# Reading a binder interface, one replacement at a time

Target, a peptidase M17 leucyl aminopeptidase N-terminal domain-containing protein from Myxococcia: MNLGFVAPDLRQLDRARAGALVLFLHEDEVPLPDIRGLVDWRLCGTLSRLVALGRLRGADGETTLMPVGHRLACERLLVLGLGPRRTLAAAELGAQVRRALRTLAGIRVHSAAIALPGRPGGPTDPVAALEELLAVAPDVPEVDEIVVVDDPIAQKAMNAALDLQRRRG

Starting binder, a 77-residue minibinder: MLRILSFRYKLNDKEQVINVPFDDDVDEAIEYLRRFLEELLSDAEENGDDDEDKEDIKREFEEAVRRVEEEDEEEER

Both the structures and the effects on binding described here were computed by a structure prediction model; none was measured in a laboratory.

The site on the target combines three surfaces. An exposed strand, Gly61 to Met66, offers its backbone as well as its side chains. Beside it lie greasy patches around Leu50, Leu65 and Ile107. Around these sit several positive charges: Arg55, Arg76, Arg102 and Arg108.

In the starting model, the binder's second strand ran along the target strand, with Val17 and Asn19 making backbone hydrogen bonds to Gly61, Thr63 and Leu65. The binder's first helix covered the rest: Tyr32 met Pro67 and Arg76, Phe36 met Ile107, and Glu39 formed a salt bridge with Arg108. Each mutant below was built on the best design so far.

## R35L

This mutant replaced Arg35, on the binder's first helix, with leucine. The modelled interaction got stronger, and R35L was carried forward. Arg35 had made no lasting contact with the target, whereas Leu35 rested against the target's Ile107. A likely reason is that a greasy side chain suits a greasy neighbor better than a charged one does. The binder's Glu28 also gained contact with Pro67.

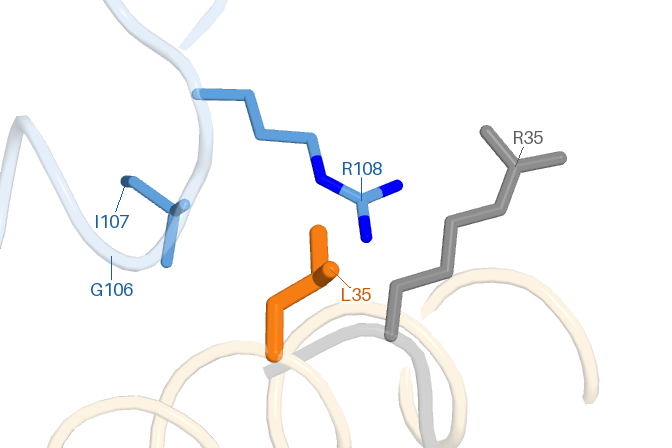
R35L on the binder, with the old side chain in gray, the new one in orange, and the target's Gly106, Ile107 and Arg108 in blue. The close-ups each come from a single predicted structure, whose polar contacts are dashed; the text counts only contacts that most of the models share.

## E15V and I18V

Two replacements on the binder's second strand came together here: Glu15 to valine and Ile18 to valine. The modelled interaction stayed about the same, so neither was kept. Residue 15 only grazed the target's Asp60 before and after, and residue 18 touched Thr63 in both forms. The contacts gave no sign of a gain or a loss.

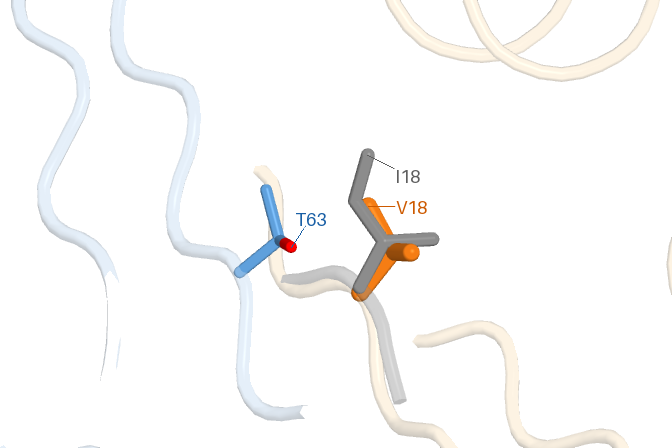
I18V on the binder's second strand, beside the target's Thr63.

## I18V

This mutant made the Ile18 replacement alone. The modelled interaction got stronger, and I18V joined R35L in the best design so far. Val18 touched Thr63 just as Ile18 had, so the contacts don't explain the gain; a slightly smaller side chain may simply have fitted better. Because the previous mutant differed only by E15V, that replacement appears to have cancelled the predicted benefit.

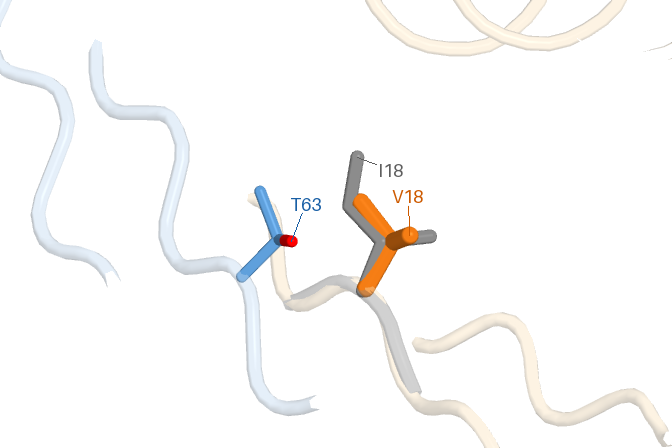
I18V alone, with the target's Thr63.

## I4Q

Ile4, on the binder's first strand, became glutamine. The modelled interaction got weaker, and the replacement was dropped. Ile4 had packed against both Leu50 and Arg55 of the target; Gln4 kept only Arg55. A polar side chain probably made a poorer partner for Leu50. Elsewhere, the binder's Ser6 lost a hydrogen bond to Arg55 and Tyr32 lost its contact with Leu65, while Leu2 and Phe36 picked up contacts with Leu50 and Leu65.

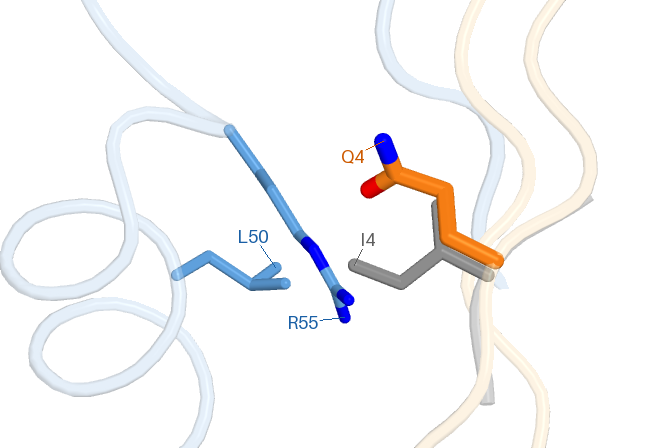
I4Q on the binder's first strand, near the target's Leu50 and Arg55.

## V17W, Y32F and L35A

Three replacements were combined: Val17 to tryptophan on the second strand, and Tyr32 to phenylalanine and Leu35 to alanine on the first helix. The modelled interaction became much weaker, and all three were dropped. Trp17 actually gained contacts, with Arg57 and a hydrogen bond to the target's Glu62, and it kept its backbone bonds. Phe32 lost the hydrogen bond to Arg76 but touched Met66, and Ala35 kept Ile107 but lost Arg108. The smaller, less greasy Ala35 and the missing hydroxyl of Phe32 may both have contributed, but the blame can't be divided.

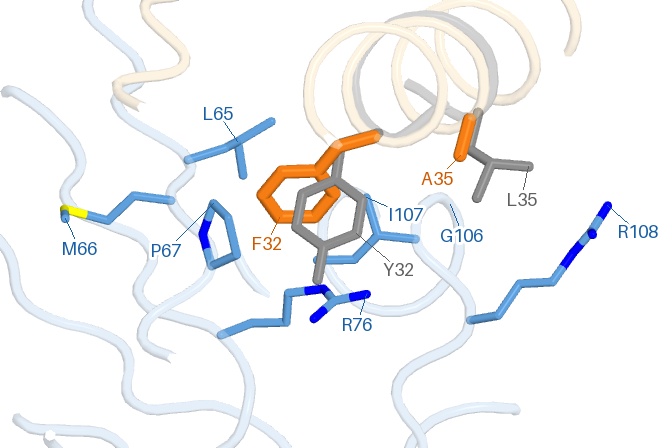
Y32F and L35A on the binder's first helix, with the target's Leu65, Met66, Pro67, Arg76, Gly106, Ile107 and Arg108.

## L35R and E39L

On the first helix, Leu35 went back to arginine and Glu39 became leucine. The modelled interaction got weaker, and neither replacement was kept. Arg35 still touched Ile107 and Arg108, but it now placed a positive charge near the positive Arg108, a plausible source of repulsion. Residue 39 moved its contact from Gly106 to Arg102. With two replacements made at once, the share of each stayed open.

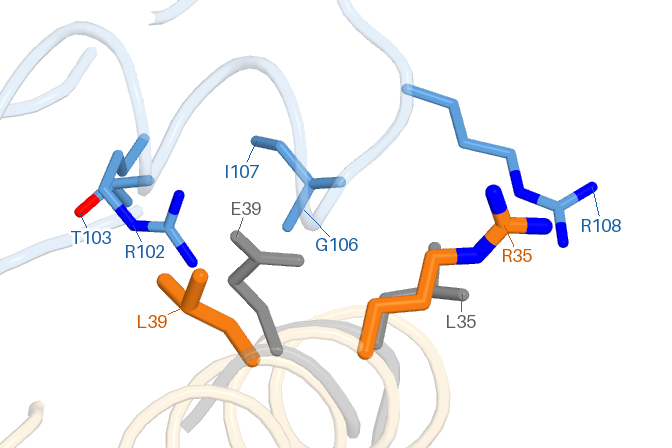
L35R and E39L on the binder's first helix, with the target's Arg102, Thr103, Gly106, Ile107 and Arg108.

## V17T

Val17, on the second strand, became threonine. The modelled interaction held steady, and valine stayed. The backbone hydrogen bonds to Gly61 and Thr63 survived, while the side chain's contact with the target's Glu62 disappeared. This suggests that the backbone pairing mattered more here than that side-chain contact.

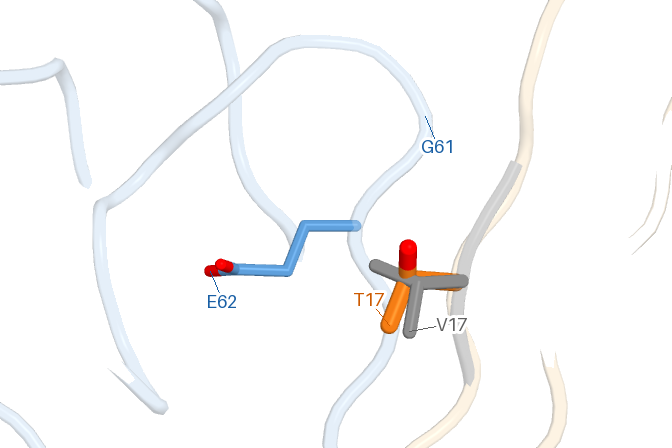
V17T on the binder's second strand, with the target's Gly61 and Glu62.

## I4M, Q16R and E38N

This mutant changed Ile4 to methionine, Gln16 to arginine and, on the first helix, Glu38 to asparagine. The modelled interaction got weaker, and all three were dropped. Met4 kept both of Ile4's partners, Leu50 and Arg55. Arg16 still packed against Gly61 but came near Arg99, another positive charge. Asn38, being neutral, lost Glu38's salt bridge with Arg108. That loss is a reasonable suspect, though nothing isolated it.

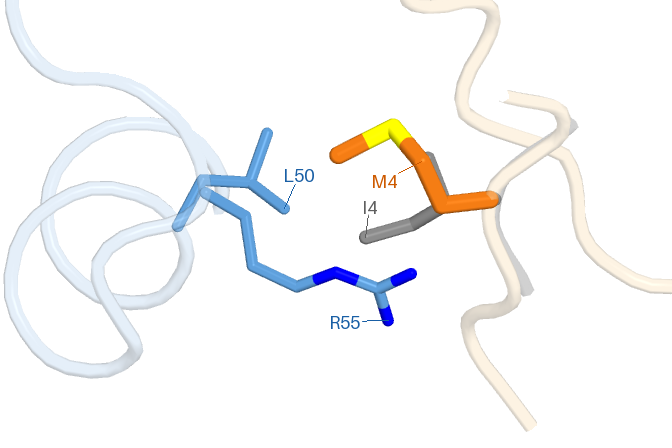
I4M on the binder's first strand, near the target's Leu50 and Arg55.

## D23E and G48T

Two loop residues changed: Asp23 to glutamate and Gly48 to threonine. The modelled interaction got weaker, and both replacements were dropped. Neither position had a lasting contact with the target before or after, so the contacts don't explain the result.

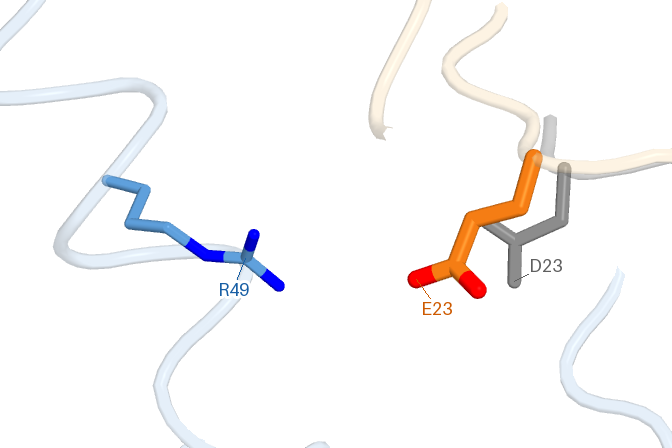
D23E in a binder loop, with the target's Arg49 nearby.

## P21F and D43E

Pro21, at the end of the second strand, became phenylalanine, and Asp43, on the first helix, became glutamate. The modelled interaction became much stronger, and both replacements were carried forward. Phe21 kept Pro21's contacts with Leu50, Thr64 and Met66 and added a backbone hydrogen bond with Leu65. Proline lacks the backbone N–H that other residues have, which may be why that bond was absent before. Glu43, one carbon longer than aspartate, now packed against Arg102. The binder's Asn19 also gained a hydrogen bond to Thr64, while Leu2 moved from Thr46 and Arg49 to Pro67 and Ile4 let go of Leu50. The two replacements were never separated.

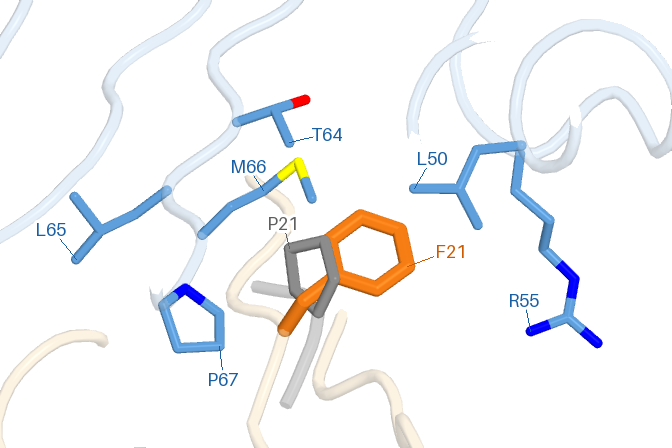
P21F on the binder's second strand, with the target's Leu50, Arg55, Thr64, Leu65, Met66 and Pro67.

## Q16R, E39L and K54M

Three replacements were made together: Gln16 to arginine on the second strand, Glu39 to leucine on the first helix, and Lys54 to methionine on the second helix. The modelled interaction got stronger, and all three were carried forward. Arg16 packed against Gly61 as Gln16 had, and residue 54 had no lasting contact in either form. Leu39 gave up a salt bridge with Arg102 and contact with Gly106, but packed against Arg102 and Thr103. Greasy contact may have made up for the lost charge pair, though the gain can't be assigned to one replacement.

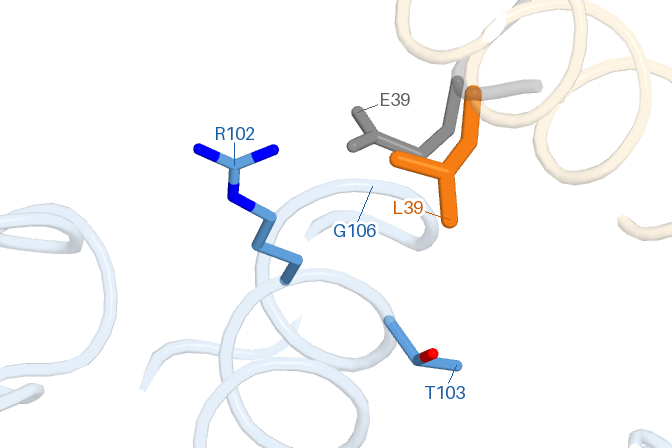
E39L on the binder's first helix, with the target's Arg102, Thr103 and Gly106.

## E73R

Glu73, near the end of the binder's second helix, became arginine. The modelled interaction was essentially unchanged, and glutamate stayed. Neither side chain had a lasting contact with the target, which fits the flat result even though the charge was reversed.

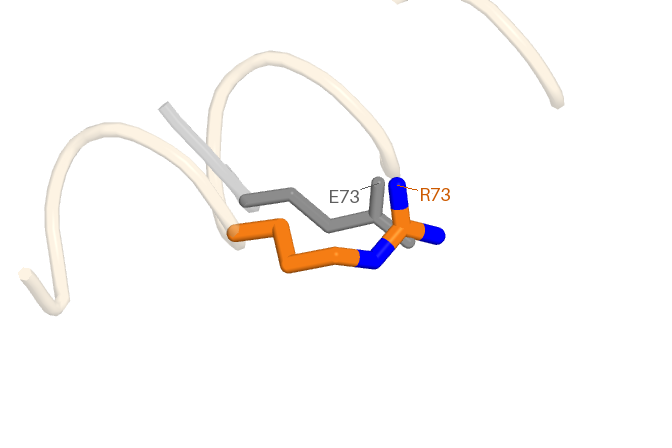
E73R on the binder's second helix, with no target residue close enough to be drawn.

## Y32D

Tyr32, at the center of the first helix's contacts, became aspartate. The modelled interaction got weaker, and tyrosine stayed. Tyr32 had packed against Leu65, Arg76 and Ile107, with a hydrogen bond to Arg76. Asp32 formed a salt bridge with Arg76 but kept only Leu65 among the greasy contacts. The new charge pair probably didn't repay the loss of the large aromatic ring.

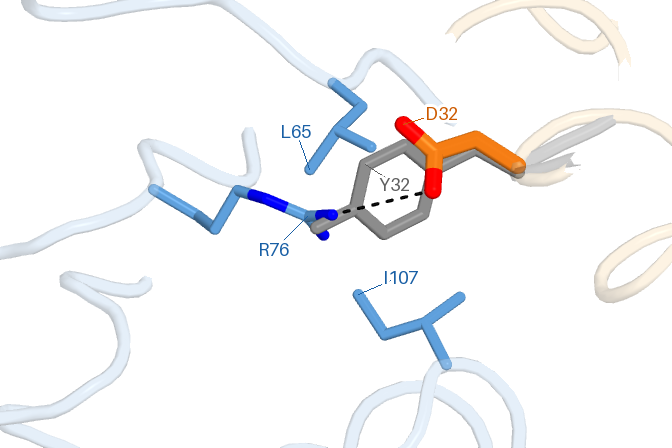
Y32D on the binder's first helix, with the target's Leu65, Arg76 and Ile107.

## I4T

Ile4 became threonine. The modelled interaction came out level, and isoleucine stayed. By this stage Ile4 packed only against Arg55, and Thr4 exchanged that contact for a hydrogen bond to the same residue. With no Leu50 contact left to lose, a polar side chain may have cost less here than glutamine did earlier.

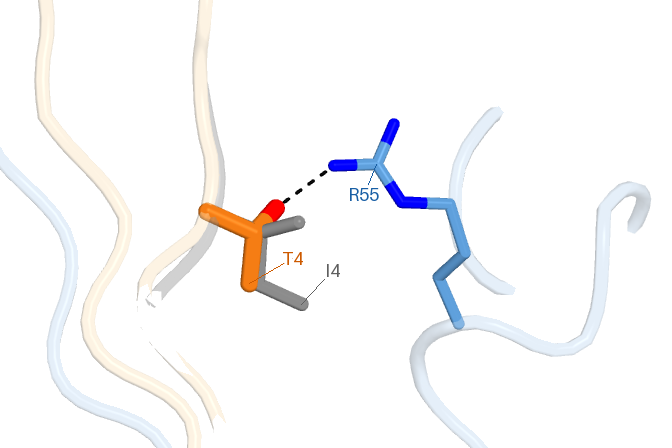
I4T on the binder's first strand, with the target's Arg55.

## E62A

The binder's own Glu62, on its second helix, became alanine. The modelled interaction barely moved, and glutamate stayed. This residue, not to be confused with the target's Glu62, had no lasting contact in either form, so little change was to be expected.

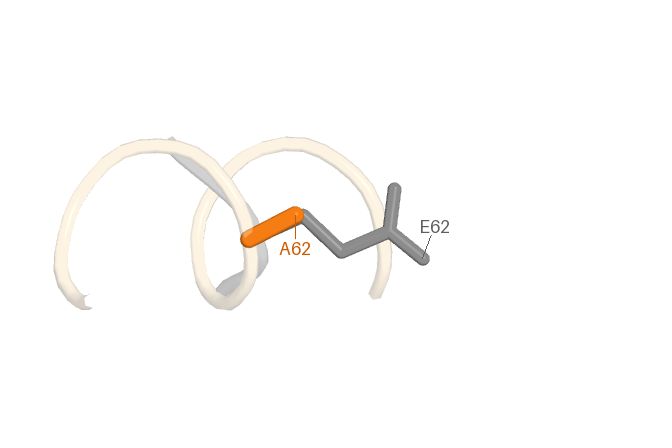
E62A on the binder's second helix, with no target residue close enough to be drawn.

## The final design

The overall best was the mutant that added Q16R, E39L and K54M to R35L, I18V, P21F and D43E. Its modelled interaction was much stronger than that of the starting design.

Final binder: MLRILSFRYKLNDKERVVNVFFDDDVDEAIEYLRLFLELLLSEAEENGDDDEDMEDIKREFEEAVRRVEEEDEEEER

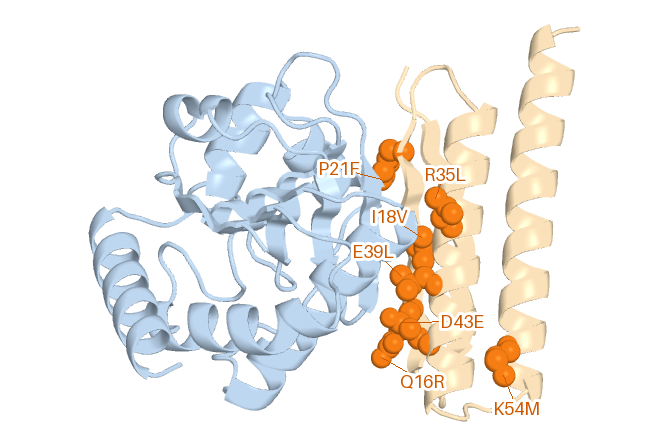
The whole final complex, with the target in pale blue, the binder in pale orange, and the side chains that differ from the start as orange spheres.

## What this target wants from a binder

The predictions favor a binder strand that pairs with the target's Thr63 to Leu65 through its backbone. Along it, position 17 accepted valine or threonine equally, and position 18 preferred valine to isoleucine. Phenylalanine at position 21 looks valuable over Leu50 and Met66, although it was only tested alongside D43E. Glu15 seems worth keeping, for reasons the contacts don't show.

On the first helix, the predictions favor a large aromatic residue with a polar group at position 32, where tyrosine can reach both the greasy surface and Arg76. Leucine suits position 35, against Ile107; arginine there was the weaker choice at the start, and alanine appeared only in a much weaker combination. Leucine at position 39 is less certain, having featured in one weaker and one stronger combination.

Arg76 and Arg102 call for acidic partners, which Glu28 and Glu46 supply in the final model. Added positive charge near Arg108 is best avoided. The binder's Arg8 still lies close to the target's Arg57, a possible weak spot that was never tested. Position 4 should stay greasy wherever it must cover Leu50. On the second helix, positions 62 and 73 appear free to vary, but the loop changes at 23 and 48 are a reminder that residues without contacts can still matter.